# Side-chain swaps in a minibinder against FabZ

The binder covers an exposed β-strand, neighbouring loops and part of a helix on 3-hydroxyacyl-[acyl-carrier-protein] dehydratase FabZ from *Chloroflexus aggregans*. All structures and changes in binding described here are predicted, not measured.

Target sequence: MLSIQEIMALIPHRYPFLLVDRIVELEPGVRAVGEKLVSANEPYFQGHFPGNPIMPGVLILEALAQTGAVAALSLPEHAGKLVLFAGIDGARFKRVVRPGDTLRLEVQLERMRRGIGKGQARATVADQLACEAELLFAVTDPTK

Starting binder, 63 residues: SYYEAALSEMLINAKKYGYTEEEIKEELKKLFSQYENLEVDVSFDEEGDAVFSVRFPAKYLLQ

The two are predicted to dock like this:
């Protein structure tokens, strides 16, 4: 289990783009489960949409990507490296996410090939599927 | 215009509401318009929800 401070030690994302509040399950390099408490006070609800707050679908995918990055960067051999997001495959949304929902963000990492990895990602609310996708990414050195 | 900002609402039951793959591709391209060489594919699953894939250059990735 990782607190927000421990997440911030692994990934560079900060307010207003840090979208994972805690990690509740972690298998380094293999799998992570994060949680995000969706609050009415989040900045994107100002414009999305007045009178009808709905979490933007791309931010659900972003939260999944950040969860996957925690799984990848929690390996000691990946310390100090970067996770670069290369694409999204098979993305689908099954339900709208609103203030008051708790997102469960599960990412399962596949074995990397030539520096390219895949993550199977699922976001649920109350055990019902909200979003799923395959995330494509690279783990690379910050070169100068 | 109001439909352009509600990606998840547009994609759920998209086929039932009459959205075409081409319309959905155009909205996704607008959403990711800051990326060069963007590739987008769209299909529908058995429930009529849209399924999409997007590929873009690694330099635009989250960390």
């Amino acid at each position: 289990m990782l607190s927000i401070q421990e997440i911030m030690a692994l990934i560079p994302h900060r307010y207003p783009f840090l979208l994972v509040d805690r990690i509740v399950e972690l298998e380094p390099g293999v799998r992570a489960v994060g949680e995000k408490l969706v609050s009415a006070n989040e900045p994107y609800f100002q414009g999305h949409f007045p009178g009808n707050p709905i979490m933007p679908g791309v931010l659900i995918l972003e939260a999944l990507a950040q969860t996957g990055a925690v799984a990848a960067l929690s390996l000691p051999e990946h310390a100090g490296k970067l996770v670069l997001f290369a694409g999204i495959d098979g993305a689908r949304f099954k339900r709208v996410v609103r203030p008051g929902d708790t997102l469960r963000l599960e990412v399962q990492l596949e074995r990397m090939r030539r520096g390219i990895g895949k993550g199977q990602a699922r976001a649920t609310v109350a055990d019902q599927l909200a979003c799923e996708a395959e995330l494509l990414f690279a783990v690379t050195d910050p070169t100068k | 215009s109001y439909y352009e900002a509600a990606l998840s609402e547009m994609l759920i039951n998209a086929k039932k509401y009459g959205y075409t793959e081409e319309e959905i591709k155009e909205e996704l391209k607008k959403l990711f318009s800051q990326y060069e060489n963007l590739e987008v594919d769209v299909s529908f699953d058995e429930e009529g929800d849209a399924v999409f894939s997007v590929r873009f250059p690694a330099k635009y990735l989250l960390q």

The binder's second strand pairs with the target backbone between Ala86 and Ala91. Its first helix rests on target Phe93, and its acidic residues meet target Arg92 and Lys94. Each trial modifies the parent sequence, meaning the best design so far.

## Trial 1: A6D+R55F

With A6D+R55F, predicted binding moves upward. Binder Phe55 gives up arginine's salt bridge to target Asp89 but lies against Asp89 and Leu136, while binder Ser53 gains a hydrogen bond to Asp89. Binder Asp6 touches target Phe49, as alanine does. Aromatic packing may compensate for the lost charge pair, although neither swap is isolated. Both carry forward.

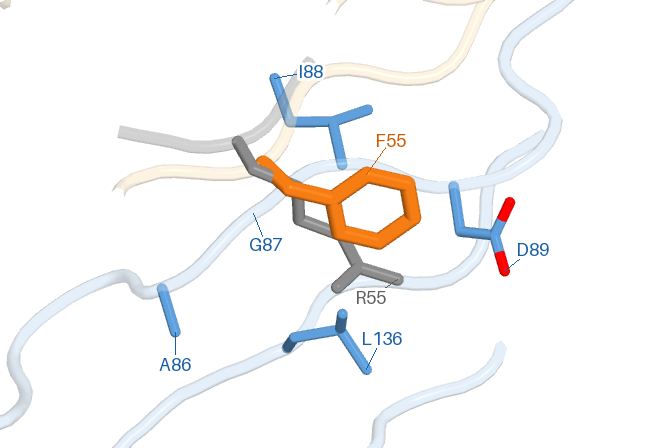
R55F near target Asp89 and Leu136, with the old side chain gray, the new one orange and target residues blue. Only one of the repeated predictions is pictured each time, with dashes for its possible hydrogen bonds; some don't hold up in repeat predictions, and the text doesn't count them.

## Trial 2: E47D+F55Y

Carrying E47D+F55Y, the modelled complex appears about as stable as that of the parent sequence. The binder's shorter Asp47 preserves the salt bridge to target Lys94. Binder Tyr55 gains a hydrogen bond to target Asp89 but leaves Leu136, possibly an even exchange. Neither swap is kept.

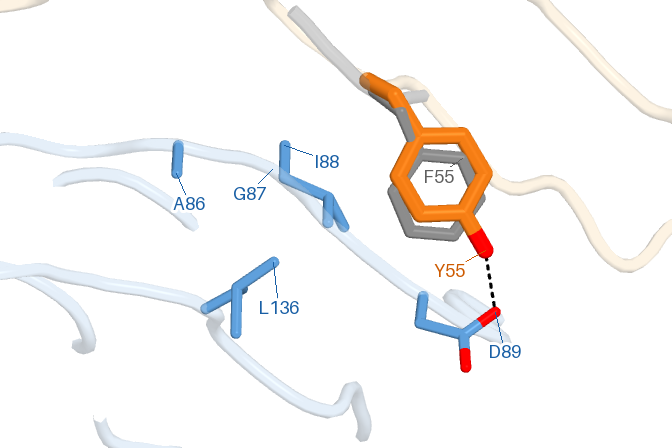
F55Y beside target Asp89 and Leu136.

## Trial 3: Y3E+F32Y

Following Y3E+F32Y, the complex shows improved predicted binding. Binder position 3 has no persistent target contact before or after, and either ring at position 32 rests on target Ile88. These contacts do not explain the gain. Both swaps enter the parent sequence.

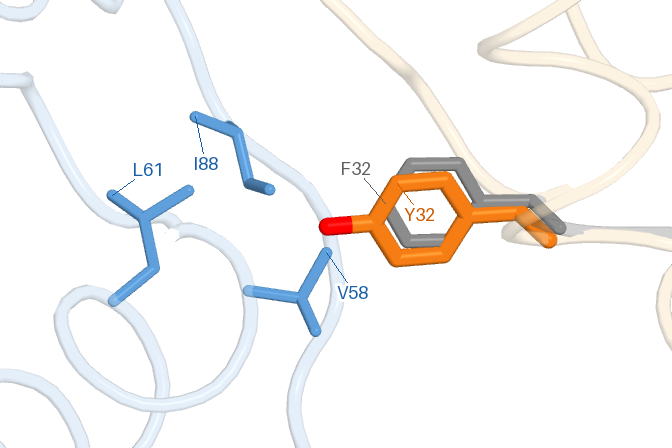
F32Y with target Val58, Leu61 and Ile88.

## Trial 4: V51L+S53V

For V51L+S53V, computed binding worsens sharply. In the parent sequence, Val51 lies against target Gly90 and Arg92, and Ser53 hydrogen-bonds to target Asp89 and the Gly90 backbone. The variant cannot be placed reliably. Losing the hydroxyl or adding leucine's bulk may disturb the paired strands, and both swaps are dropped.

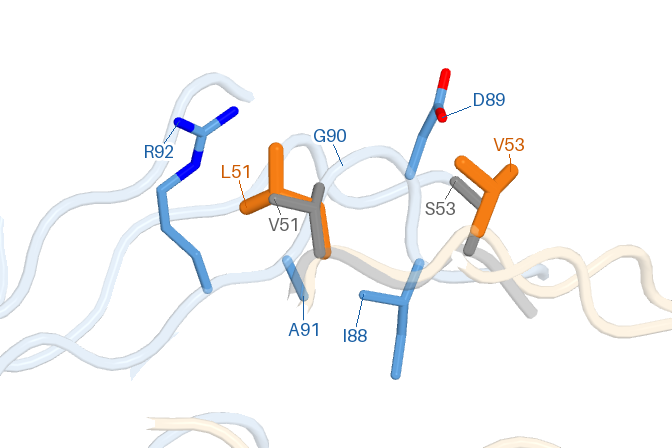
V51L+S53V laid onto the earlier design's pose, beside target residues Ile88 to Arg92.

## Trial 5: L11E+S53N

Bearing L11E+S53N, the binder is predicted to bind far less strongly, and its placement is uncertain. Glutamate puts a charge where binder Leu11 covers target Phe93, while asparagine may be too long to reproduce the hydrogen bonds of binder Ser53. Either could be responsible, and neither is retained.

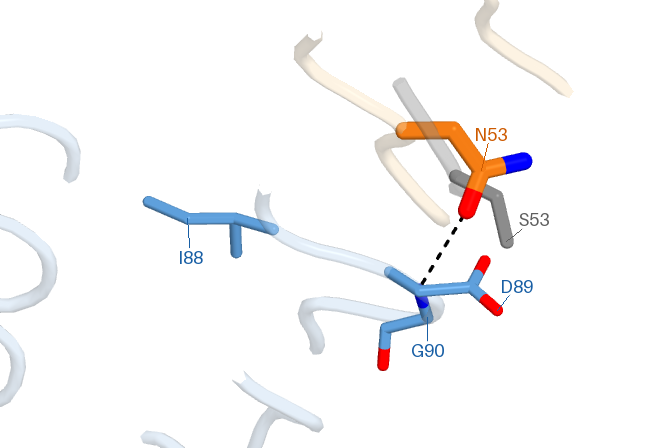
S53N opposite target Ile88, Asp89 and Gly90.

## Trial 6: V54I+L62N

Variant V54I+L62N has higher predicted affinity than the parent sequence. Binder Ile54 keeps valine's backbone hydrogen bonding to target Ile88, and binder position 62 has no lasting contact in either form. Isoleucine is a larger, likewise strand-favoring residue, but no new contact accounts for the improvement. Both swaps are adopted.

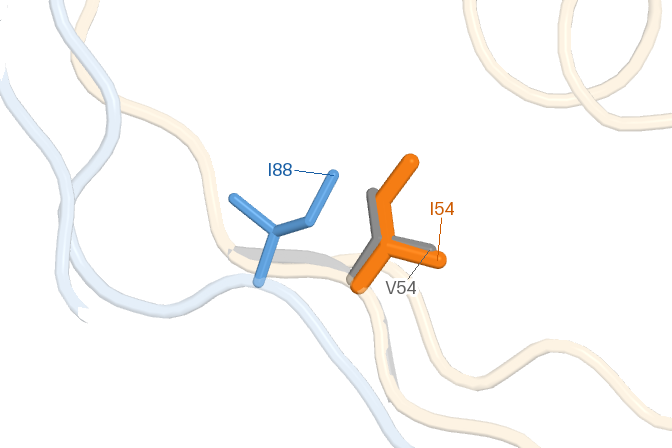
V54I next to target Ile88.

## Trial 7: E36K+K59Y

With E36K+K59Y, predicted binding shows no clear movement. Neither binder position engages the target steadily before or after, which may explain why the charge changes are tolerated. The parent sequence stands.

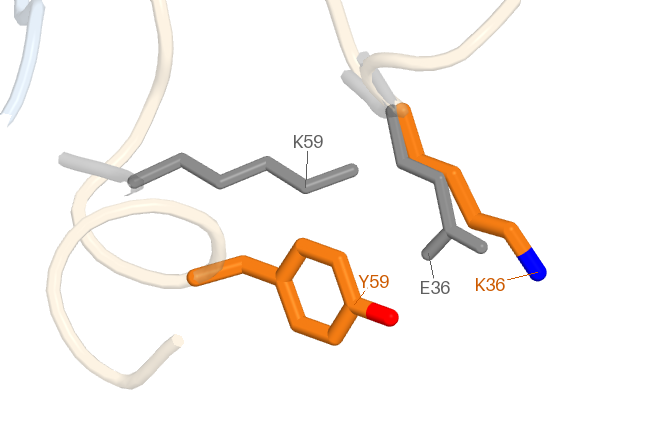
E36K+K59Y with the old binder laid onto the new pose and no target residue near enough to draw.

## Trial 8: L31F+L61A

Carrying L31F+L61A, the modelled complex appears less stable. Binder Phe31 meets target Val58 as leucine does, while shortening binder Leu61 removes a glancing contact with target Phe85. A poorly fitting ring or lost hydrophobic support could contribute. The pair is discarded.

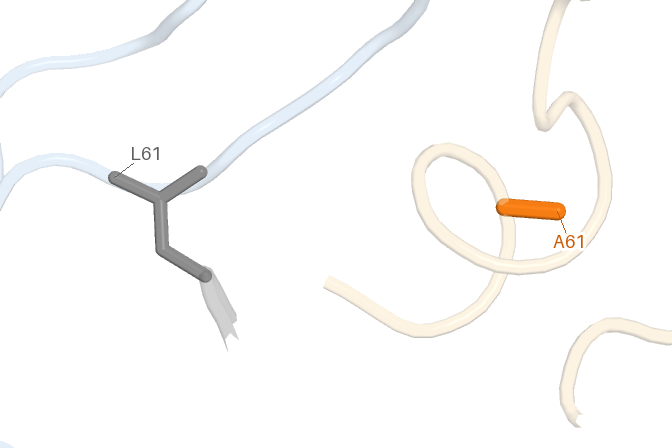
L61A with the old binder superposed on the new pose and no target residue within drawing range.

## Trial 9: D45F+F52Y

Following D45F+F52Y, predicted binding is severely impaired, and no reliable arrangement emerges. Replacing binder Asp45 removes the charge that pairs with target Arg92 and Lys94. Binder Phe52, which lies on target Ala91, acquires a hydroxyl that may suit this nonpolar area poorly. Neither swap carries forward.

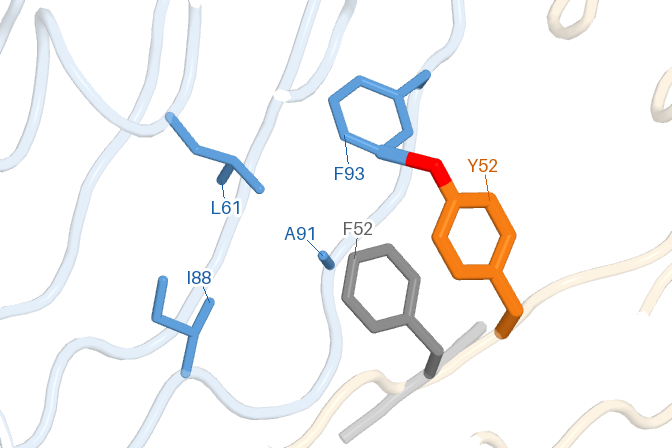
F52Y among target Leu61, Ile88, Ala91 and Phe93.

## Trial 10: E3Y+I12V

For E3Y+I12V, computed binding worsens greatly. Binder Val12 still touches target Phe93 and Lys94 but lacks isoleucine's reach to Arg95, and binder Tyr32 leaves target Ile88. Binder position 3 remains without steady contact. Reduced packing is a plausible cause, though either swap may contribute. Both are dropped.

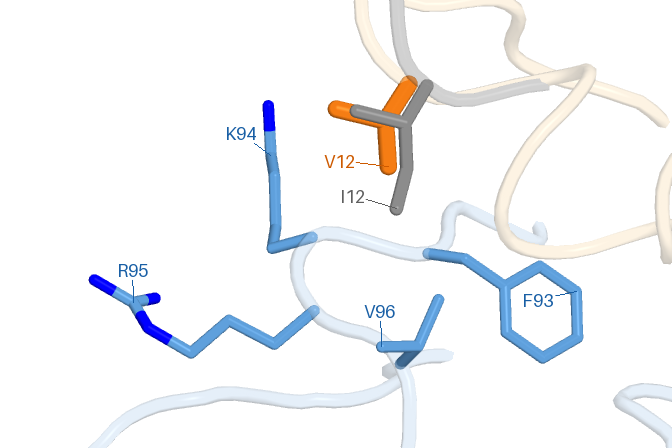
I12V beside target Phe93, Lys94, Arg95 and Val96.

## Trial 11: E4V+F52Y

Bearing E4V+F52Y, the binder is expected to bind much less strongly. Its Val4 loses glutamate's contact with target Phe49, and its Tyr32 leaves target Val58. Binder Tyr52 preserves backbone pairing with target Gly90 and Ala91. This second loss involving F52Y casts suspicion on the hydroxyl without isolating it. The parent sequence stays.

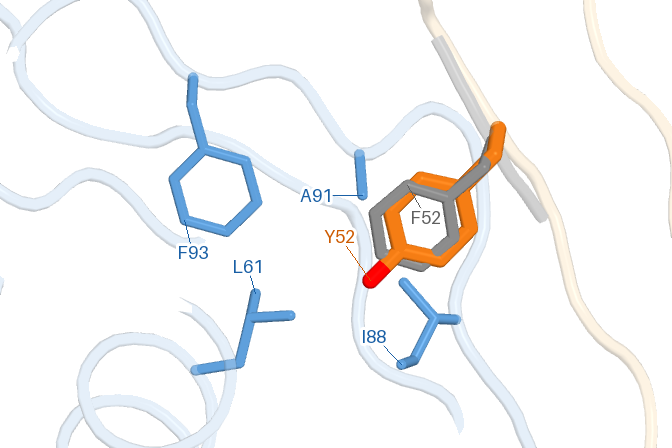
F52Y near target Ile88, Ala91 and Phe93.

## Trial 12: I54R+A58E

Variant I54R+A58E has far lower predicted affinity and no dependable placement. Binder Ile54 pairs with the backbone of target Ile88, whereas binder Ala58 has no steady contact. A long, charged arginine may be hard to accommodate along this hydrophobic stretch, although the glutamate could also matter. Neither is kept.

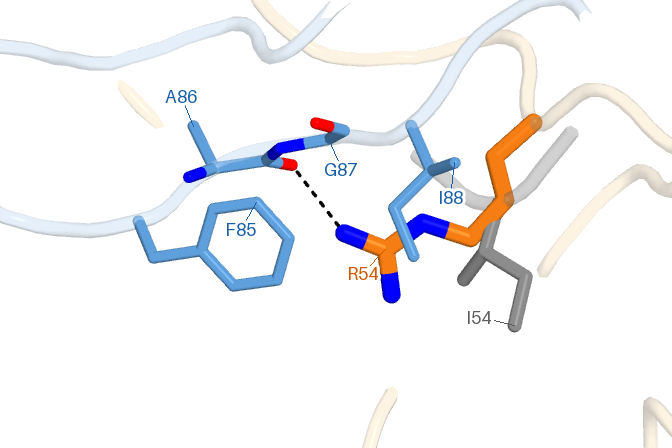
I54R alongside target Phe85 to Ile88.

## Trial 13: S8F+I54V

With S8F+I54V, predicted binding falls steeply. Binder Ser8 touches only target Phe93, while Phe8 also reaches target Ile54, Gly57 and Val96. However, binder Asp6 loses its hydrogen bond to target His48 and its packing against target Ile54 and Pro56. The ring may displace the binder's N-terminal loop, but the return to valine confounds this reading. Both swaps are discarded.

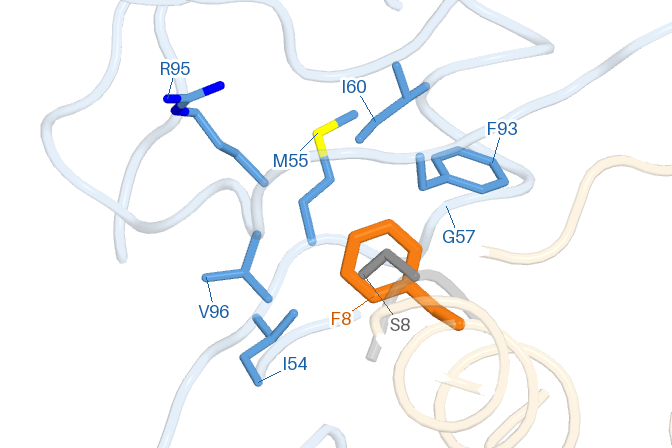
S8F amid target Ile54, Gly57, Phe93 and Val96.

## Trial 14: E9N+A58L

Carrying E9N+A58L, the modelled complex appears much less stable. Binder Glu9 rests on target Ile54, whereas the shorter Asn9 only grazes that residue and Phe49. Binder Asp6 also loses packing with target Ile54 and Pro56, and binder position 58 still makes no steady contact. Looser coverage of the target loop may be the cost. The pair is dropped.

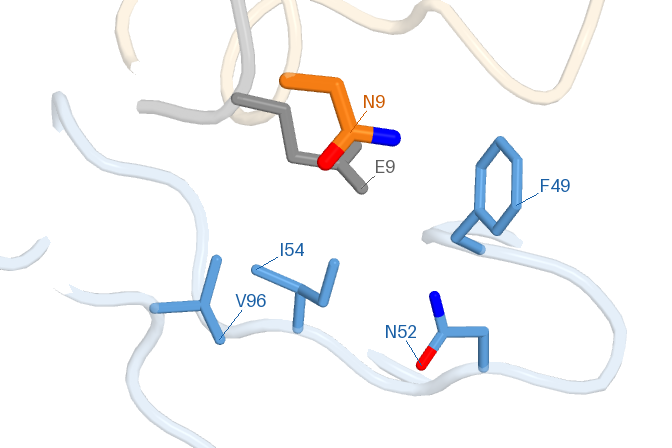
E9N near target Phe49, Asn52 and Ile54.

## Trial 15: E9Y+Y17K

Following E9Y+Y17K, the complex shows improved computed binding. Binder Tyr9 takes over glutamate's contact with target Ile54, and binder position 17 remains without steady contact. Binder Tyr2 gains packing against target Phe49 and Pro50, and binder Glu3 against Phe49, although binder Asp6 loses its hydrogen bond to target His48 and its contact with target Ile54. The N-terminus may therefore sit more favorably overall. Both swaps carry forward.

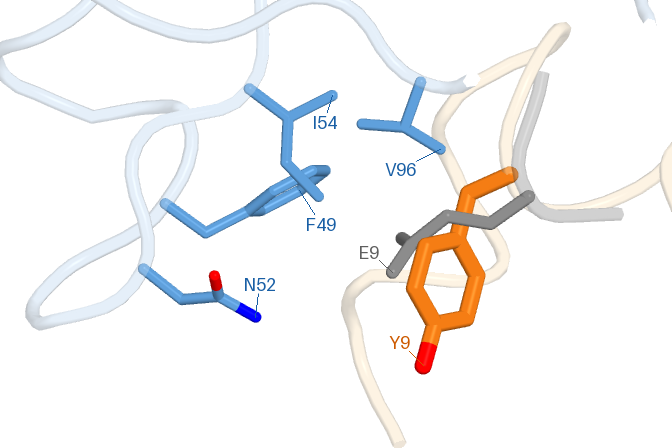
E9Y near target Phe49, Ile54 and Val96.

## Trial 16: E3Y+I54V

For E3Y+I54V, predicted binding worsens greatly. In the parent sequence, Glu3 now touches target Phe49, Asn52 and Ile54 and hydrogen-bonds to Asn52. Tyrosine loses that bond and the target Ile54 contact, which may outweigh the hydrogen bond binder Asp6 regains with target His48. Binder Val54 keeps its backbone pairing but could also contribute. Neither swap is retained.

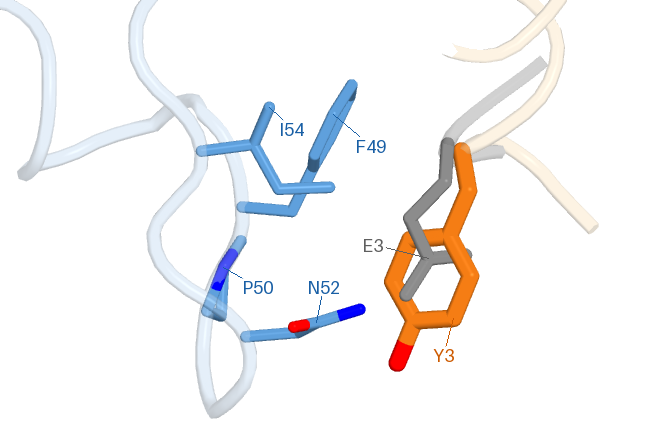
E3Y beside target Phe49, Pro50, Asn52 and Ile54.

## Trial 17: E3L+I54V

Bearing E3L+I54V, the binder is predicted to bind less strongly. Of glutamate's target partners, binder Leu3 keeps only Phe49. Binder Tyr2 and Tyr9 leave target Pro50 and Ile54 respectively, while the bond to target His48 again returns. Since trial 16 shares I54V, leucine appears less costly than tyrosine here, despite touching less of the target. The parent sequence stands.

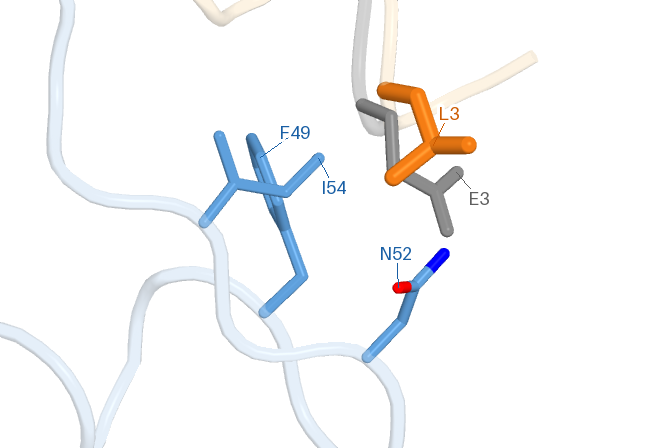
E3L beside target Phe49, Asn52 and Ile54.

## Y3E+A6D+E9Y+Y17K+F32Y+V54I+R55F+L62N

The best design comes from trial 15. Its predicted binding is far better than that of the starting binder, and its interface is modelled with confidence.

Final sequence: SYEEADLSYMLINAKKKGYTEEEIKEELKKLYSQYENLEVDVSFDEEGDAVFSIFFPAKYLNQ

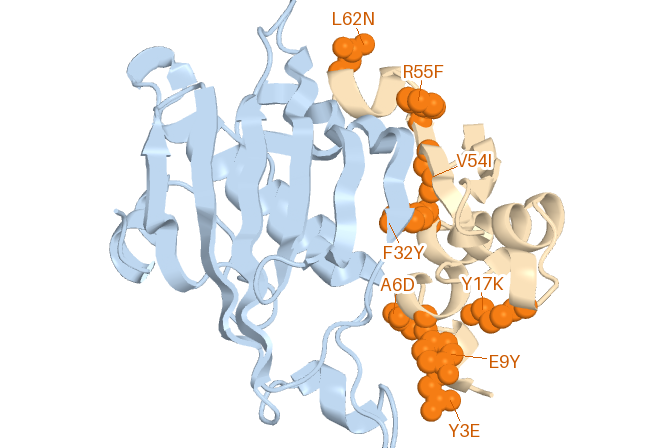
The whole final complex, with the target pale blue, the binder pale orange and side chains that differ from the start as orange spheres.

## What FabZ wants from a binder

The predictions favor a binder strand, residues 51 to 56, paired with target Ala86 to Ala91. Its preferred side chains are compact Val51, hydrogen-bonding Ser53, hydrophobic Ile54 and phenylalanines at 52 and 55, alongside the untested Phe56. Acids at binder positions 45, 47 and 49 complement target Arg92 and Lys94, with either glutamate or aspartate apparently serving at 47.

Elsewhere, the favored binder covers target Phe93 with small Ser8 and hydrophobic Leu11 and Ile12, and target Val58 with Tyr32. Its Tyr2, Glu3, Asp6 and Tyr9 offer rings and hydrogen-bond partners to the target loop around Phe49.

The predictions discourage added bulk at binder position 8, shorter side chains at 9 or 12, charge at 11 or 54, a hydroxyl at 52, and loss of Glu3, Asp45 or Ser53. Because every trial pairs two swaps, these single-position preferences remain inferences.